# Side-chain requirements of a minibinder for shikimate kinase

The target was an alphaproteobacterial shikimate kinase, the enzyme that phosphorylates shikimate on the route to aromatic amino acids. The binding site comprised an acidic patch, an adjoining helical surface with exposed nonpolar side chains, and a loop rich in lysine and arginine that led into another helix. All structures and outcomes described here were computed, and none was measured in an assay.

Target sequence: MYELKKPVALVGMMGSGKSAVGKAVSSALSVPFNDADDEIEHAARLSIPEIFERHGEKFFRDKENQVVTRLLKGPPSILATGGGAFINKNIRSSIKNYGVSIWLNADFETLWNRVKHKKSRPLLRTKNPKETLTNIYKDRLDTYSKAEITINSHEKSSLDEMADLVIKSLLSRNYIIERI

Starting binder, 94 residues: MSDYSPFTGPSGIKVLYAAFIGYLASTLGFADFYKDDEDFFSSFSGLSSEERERALEVYRDPEFRKRMKKMAKKYSKERLAELHFKLLDRLQNR

Backbone model:
Amino acid sequence: MYELKKPVALVGMMGSGKSAVGKAVSSALSVPFNDADDEIEHAARLSIPEIFERHGEKFFRDKENQVVTRLLKGPPSILATGGGAFINKNIRSSIKNYGVSIWLNADFETLWNRVKHKKSRPLLRTKNPKETLTNIYKDRLDTYSKAEITINSHEKSSLDEMADLVIKSLLSRNYIIERI
Amino acid sequence: MSDYSPFTGPSGIKVLYAAFIGYLASTLGFADFYKDDEDFFSSFSGLSSEERERALEVYRDPEFRKRMKKMAKKYSKERLAELHFKLLDRLQNR
């Protein structure tokens, strides 16, 4: 089995599969997994919708920074971060100082298929949700590219294939140690 | 919103997520591709029939809509869209 030398933060757009891939890597290596958004909800004792409605986005981002920093300073784990976390420079600096960042760079069609409403009909209108997601994606690409490791996925990439790529990247960089 | 405290636990959280997503989608015009509210809420693959019905009830609650309207006025459409996609991703992958 394996031991993590430092935390591994999975970063990327909503729909990139960070939690699913993170869980698969955690299971394969027998190492801890944390989902930052779950931990934010636990620490706030409120769901994310309630946080935004009652306290607002600034409070969410402050709690996100506190939670992610705490997890990075704690026992090493695979950490799935929310889509907006890596946009925060303080979080990027914390990951650089305490861990390693892996960008799960899913192609846009894969992202869309995971976050679209089922049965939606693609209409060519200015309020098209696909176009809106495209704009968010384009605005974030340069920032996500600051991650130390990039793993590219495509529509046909399986969960196991993505997890294997992450594990191989960690091994090749000596971020995990095989336990005897 | 306080009136939805009985929606605690995994099922109650899913219901609340879906109701928020529904309001945001309506506000952003994303729901315009559906015939009606029932059709839209049937799109939530991670919810049971009962959870979909409860989410629609919350979505239609005048107090919920009043609080959501007040919240939505604080943010640009781009910020509301980000929240919408974040919540949808979390709901569909929970």
């Amino acid at each position: 089995m394996y031991e993590l030398k430092k935390p591994v933060a999975l970063v990327g757009m909503m729909g990139s599969g960070k939690s699913a891939v993170g869980k698969a890597v955690s299971s394969a290596l027998s190492v801890p997994f944390n989902d930052a958004d779950d931990e934010i909800e636990h620490a706030a004792r409120l769901s994310i919708p309630e946080i935004f409605e009652r306290h607002g986005e600034k409070f969410f981002r402050d709690k996100e920074n506190q939670v992610v920093t705490r997890l990075l300073k704690g026992p090493p784990s695979i950490l799935a971060t929310g889509g907006g976390a890596f946009i925060n420079k303080n979080i990027r600096s914390s990951i650089k100082n305490y861990g390693v960042s892996i960008w799960l760079n899913a192609d846009f069609e894969t992202l869309w298929n995971r976050v679209k409403h089922k049965k939606s009909r693609p209409l060519l209108r200015t309020k098209n949700p696909k176009e809106t997601l495209t704009n968010i994606y384009k605005d974030r690409l340069d920032t996500y590219s600051k991650a130390e490791i990039t793993i590219n996925s495509h529509e046909k990439s399986s969960l196991d294939e993505m997890a294997d790529l992450v594990i191989k990247s960690l091994l090749s960089r000596n971020y995990i140690i095989e336990r005897i | 919103m306080s009136d939805y405290s009985p929606f605690t636990g995994p099922s109650g959280i899913k219901v609340l997520y879906a109701a928020f997503i529904g309001y945001l989608a309506s506000t952003l015009g994303f729901a315009d591709f559906y015939k009606d509210d029932e059709d839209f809420f049937s799109s939530f693959s991670g919810l049971s029939s009962e959870e979909r019905e409860r989410a629609l009830e919350v979505y239609r609650d005048p107090e919920f809509r009043k609080r959501m309207k007040k919240m939505a006025k604080k943010y640009s459409k781009e910020r509301l869209a980000e929240l919408h996609f974040k919540l949808l991703d979390r709901l569909q992958n929970r």

Every substitution was made in the binder, and each design was built from, and compared with, the best design so far.

## The acidic patch and its surroundings

The first design, F20K, replaced a helix 1 phenylalanine that lay against target Pro49 and Glu53. The predicted interaction lost strength against the starting binder, and the variant could not be placed reliably. Lysine might have paired with the glutamate, but it probably made a poor substitute for a ring covering the proline.

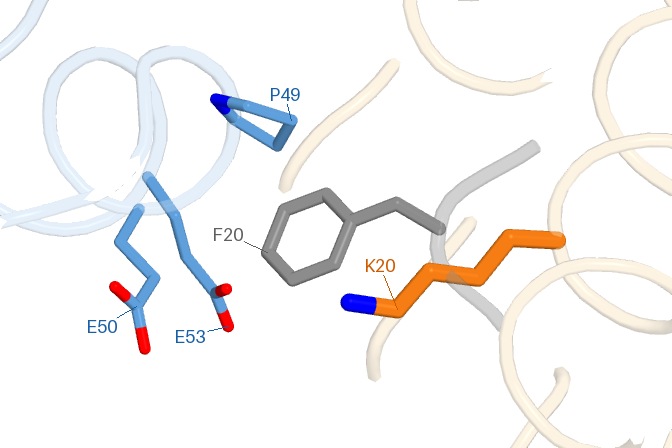
F20K beside target Pro49, Glu50 and Glu53, with the old side chain in gray, the new one in orange and target residues in blue. The close-ups each come from a single predicted structure, whose polar contacts are dashed; the text follows the consensus of the predictions, so the two can differ.

R90H altered a helix 5 arginine that formed salt bridges with target Asp35, Asp37, Asp38 and Glu41 and touched Ile48. Following this substitution, the binder was predicted to bind less tightly. No dependable complex emerged, but histidine, shorter and mostly neutral, was presumably ill suited to these clustered carboxylates.

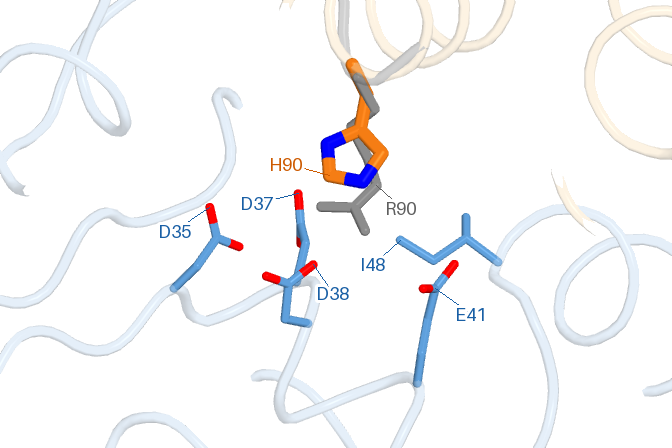
R90H, overlaid on the earlier pose, with target Asp35, Asp37, Asp38, Glu41 and Ile48.

M71L+K73E+L88I changed binder Met71, which touched target Glu53; binder Lys73, which had no stable partner; and binder Leu88, which rested on target Val115 and His117. Predicted binding was weakened. Leu71 moved to target Phe52, Ile88 only grazed target Val115, and binder Tyr34 and His84 also let go of target His117. Looser packing around that histidine was a plausible cause, although no substitution was isolated.

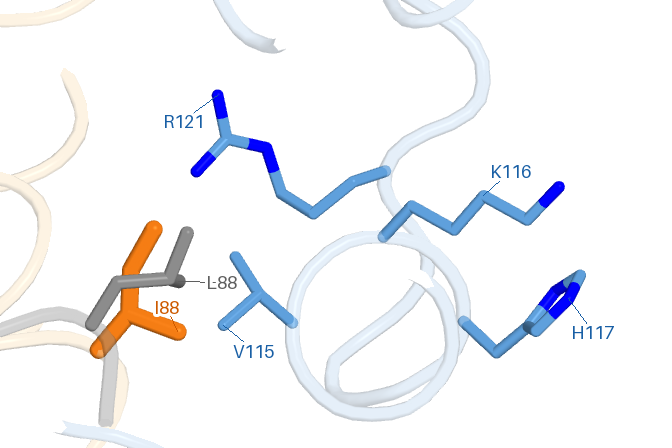
L88I with target Val115, Lys116, His117 and Arg121.

R94Q replaced the binder's terminal arginine, a salt-bridge partner of target Glu41. Given this substitution, the binder was expected to bind worse. Its placement was uncertain, but the result suggested that the acidic patch favored a positive charge over a neutral amide.

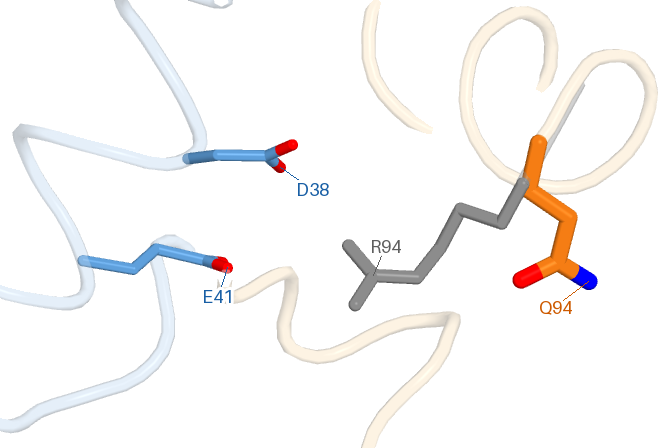
R94Q, overlaid on the earlier pose, with target Asp38 and Glu41.

## The basic loop and the following helix

S43W+S45I+H84T changed binder Ser43 and Ser45, both against target Lys118, and binder His84, which touched and hydrogen-bonded to target His117. Predicted recognition deteriorated sharply, and no trustworthy pose was found. The bulkier side chains may have crowded the loop, or threonine may have fallen short of the histidine.

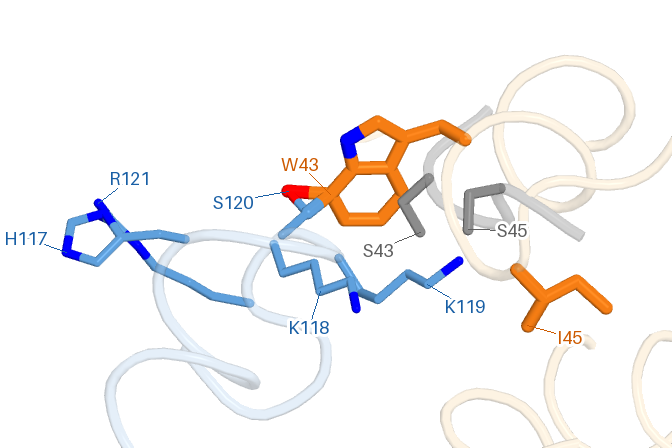
S43W and S45I with target His117, Lys118, Lys119, Ser120 and Arg121.

A81K lengthened a helix 5 residue that only brushed target Thr132. The modelled interaction gained strength, and this design replaced the starting binder as the best so far. Lys81 found no lasting partner, but the pose shifted: binder Phe30 left target Pro129 and Thr132 for Thr126, and binder Tyr34 left target His117 for Arg125. These contacts did not clearly explain the gain.

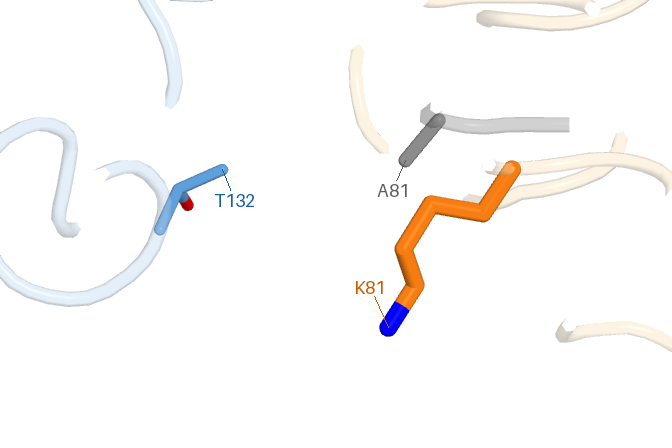
A81K with target Thr132.

## The helical surface around target Pro49 and Phe52

Y17I+E82R+L83D replaced binder Tyr17, which hydrogen-bonded to target Glu41 and covered Pro49; binder Glu82, which skimmed target Arg140; and binder Leu83, which sat on target Phe52. After these substitutions, the binder was predicted to bind far less tightly, with no credible pose. A lost hydrogen bond, repulsion between arginines and a carboxylate against an aromatic ring could each have contributed.

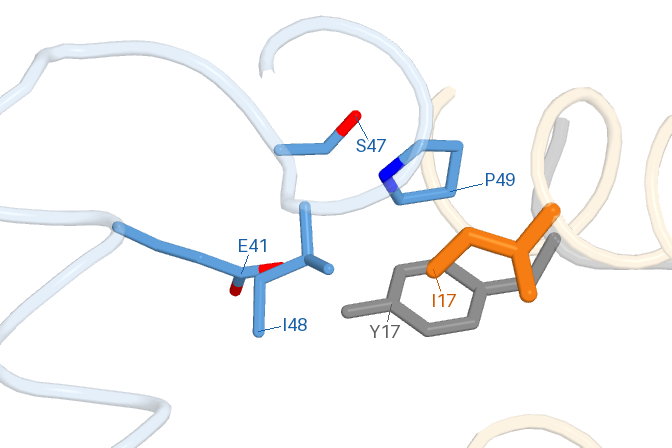
Y17I, overlaid on the earlier pose, with target Glu41, Ser47, Ile48 and Pro49.

Y17M+R67I+L83F changed the same tyrosine and leucine, together with binder Arg67, which formed a salt bridge with target Glu53. Computed binding was greatly weakened, and the complex remained unresolved. Methionine lacked the tyrosine hydroxyl and isoleucine the charge, while phenylalanine may have been too large. Both designs that replaced Tyr17 fared badly, but neither tested it alone.

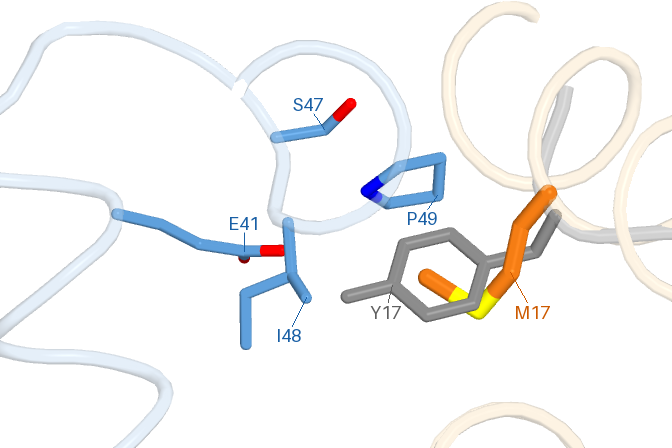
Y17M, overlaid on the earlier pose, with target Glu41, Ser47, Ile48 and Pro49.

## The rim near target Arg121

Q92F replaced a helix 5 glutamine that, in the best design so far, lay along target Lys118 and Arg121 and hydrogen-bonded to the latter. With phenylalanine there, the binder was expected to bind much worse. Its position could not be established, but a bulky ring lacking the amide's hydrogen bonding probably suited this polar rim poorly.

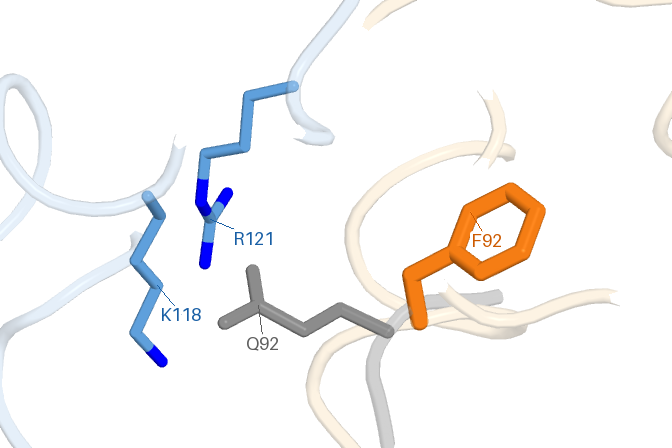
Q92F, overlaid on the earlier pose, with target Lys118 and Arg121.

D39E extended a helix 2 aspartate that had no persistent target contact at this stage. Recognition was predicted to continue essentially unaltered, and the substitution was not kept. Glu39 likewise found no partner, as seemed reasonable for so conservative a change. Binder Gln92 lost its hydrogen bond to target Arg121, suggesting that this bond alone mattered little.

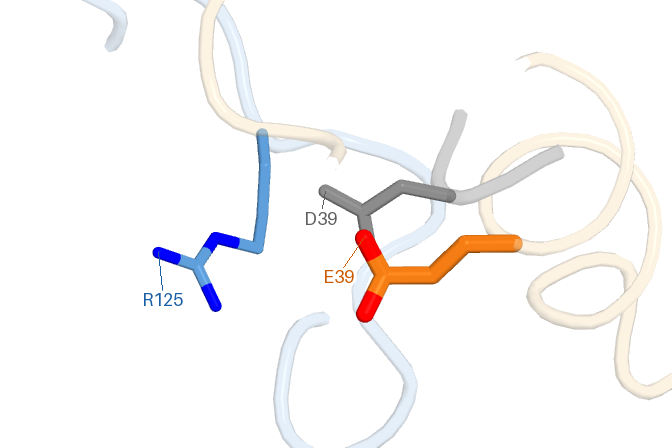
D39E with target Arg125.

M71L+R79E+Q92E changed binder Met71, against target Glu53; binder Arg79, paired with target Glu57; and binder Gln92, beside target Lys118 and Arg121. The predicted interaction lost a great deal of strength. Leu71 added a contact with target Phe52, Glu79 faced the like charge of target Glu57, and Glu92 retained only target Lys118. Repulsion and reduced contact with the loop were both possible causes.

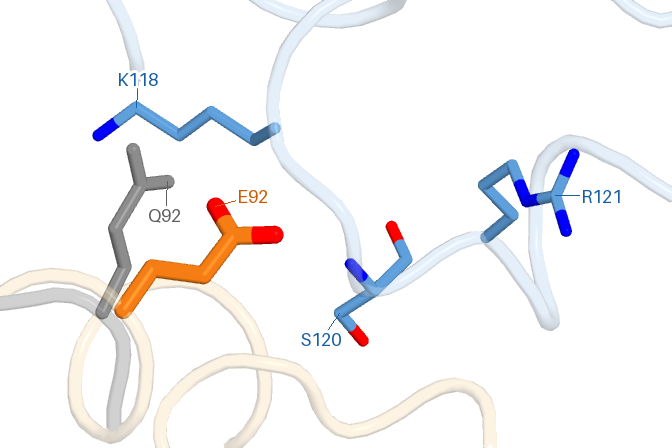
Q92E with target Lys118, Ser120 and Arg121.

## The surface from target Arg125 to Ile136

F33G removed a binder loop side chain that leaned on target Arg125 and Thr126. Following this substitution, the binder was predicted to bind far more tightly, and F33G was carried forward with A81K. Gly33 made only glancing contact with those residues, while binder Phe30 and Lys81 reached target Thr132 and binder Glu82 formed a salt bridge with target Arg140. Less bulk or greater backbone freedom may have let neighboring parts settle.

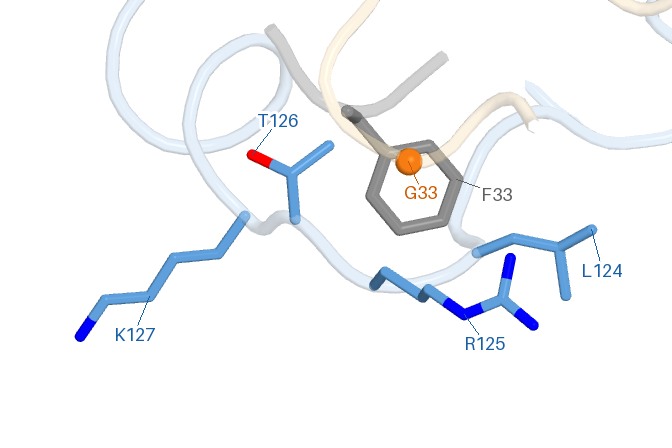
F33G with target Leu124, Arg125, Thr126 and Lys127.

G33F+Y34E+R79E restored that phenylalanine and replaced binder Tyr34, then scarcely touching target Pro122, and binder Arg79, still paired with target Glu57. Predicted binding was weakened relative to the best design so far. Neither Phe33 nor Glu34 held a steady contact, and Glu79 again lay near target Glu57. Losing the glycine could have sufficed, so the cost of the charge reversal remained uncertain.

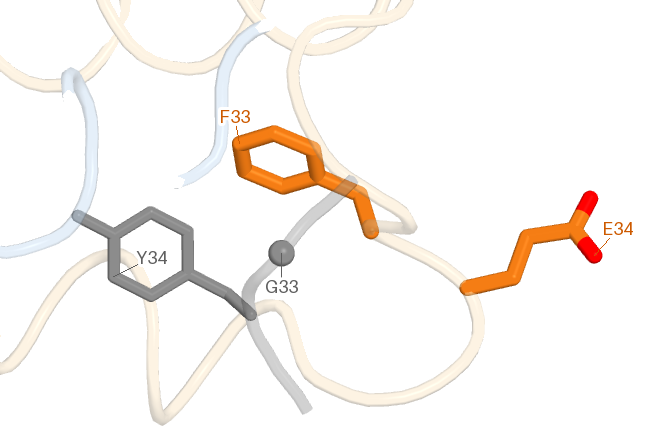
Y34E and G33F, with the earlier binder overlaid on the new pose and no target residue near enough to draw.

S26K+F30Y+K81A changed binder Ser26, which had no regular partner; binder Phe30, against target Asn128, Pro129 and Thr132; and binder Lys81, also against Thr132. Given these substitutions, the binder was expected to bind about as well as before, and they were not retained. In a shifted pose, Tyr30 hydrogen-bonded to target Thr132, Ala81 touched the same residue and Lys26 remained free. The new bond apparently added little, or was offset by the other changes.

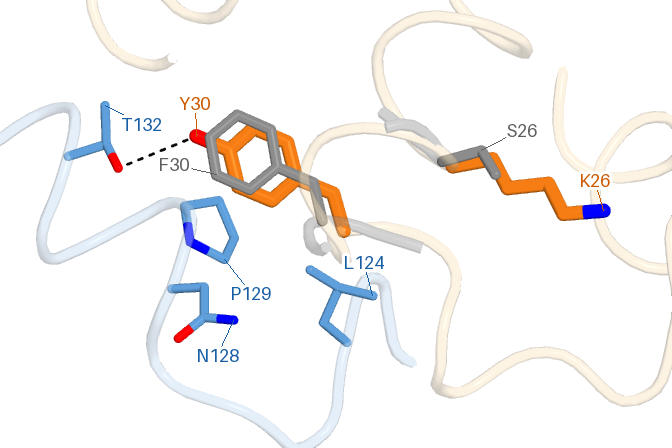
F30Y and S26K with target Leu124, Asn128, Pro129 and Thr132.

F30N exchanged the same ring, still on target Asn128, Pro129 and Thr132, for a small amide. Modelled recognition deteriorated. Asn30 lost those contacts and merely grazed target Arg125, while binder Leu87 parted from target Ile48. The position therefore seemed to need a broad surface to cover the proline.

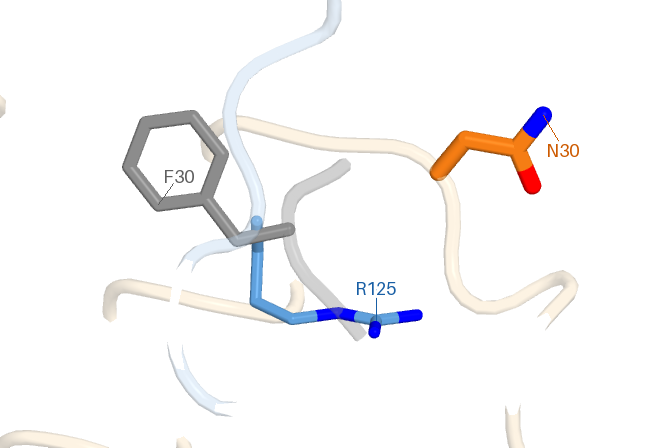
F30N with target Arg125, the earlier binder overlaid on the new pose.

F30Y+E78L+K81A again changed binder Phe30 and Lys81, both touching target Thr132, and also replaced binder Glu78, which had no consistent contact. The predicted interaction gained strength, and all three substitutions were kept. As the pose shifted, Tyr30 lay on target Lys127 and Pro129 and hydrogen-bonded to Thr132, Leu78 met target Ile136, and binder Phe40 and His84 engaged target His117. Since F30Y+K81A had brought no gain alongside S26K, the nonpolar contact of Leu78 was the likeliest explanation, although E78L was never tested alone.

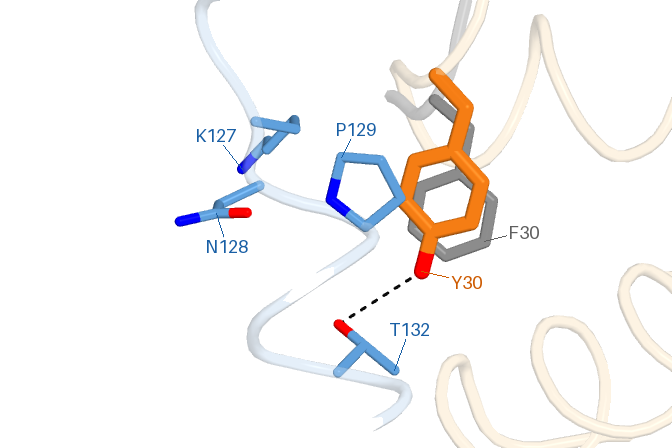
F30Y with target Lys127, Asn128, Pro129 and Thr132.

## The interface as a whole

The best design overall carried F30Y+F33G+E78L, with position 81 returned to alanine. It was predicted to bind far better than the starting binder, and its interface was modelled with confidence.

Final sequence: MSDYSPFTGPSGIKVLYAAFIGYLASTLGYADGYKDDEDFFSSFSGLSSEERERALEVYRDPEFRKRMKKMAKKYSKLRLAELHFKLLDRLQNR

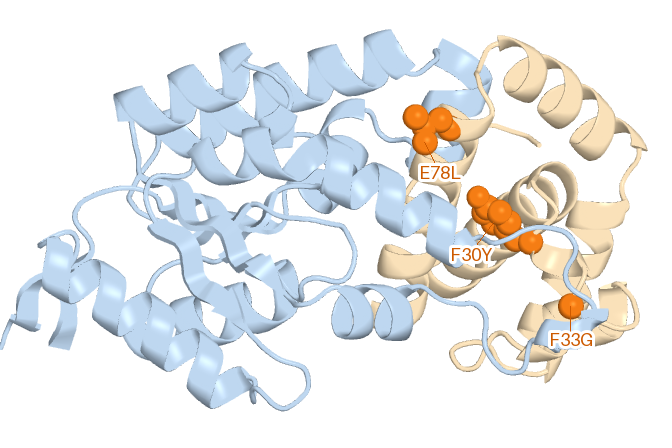
The final complex, with the target in pale blue, the binder in pale orange and side chains differing from the start as orange spheres.

The predictions favored a binder anchored by helix 5, with long, positive side chains facing the acidic patch. Single substitutions supported binder Arg90 and Arg94, and binder Lys86 also paired with target Asp37. On the adjoining surface they favored an aromatic residue at binder position 20. Binder Tyr17, Arg67, Arg79, Leu83, His84 and Leu88 appeared worth keeping, although they were changed only in combinations. The nonpolar packing of binder Phe85 and Leu87 was never tested by substitution.

Along the basic loop and the following helix, the predictions favored glycine at binder position 33, whose backbone finally hydrogen-bonded to that of target Arg121, an aromatic ring at binder position 30 and, probably, leucine at 78. They disfavored removing positive charge opposite the acidic patch, replacing the rings over target Pro49 and Pro129 with charged or small polar side chains, and placing a bulky nonpolar ring at binder position 92.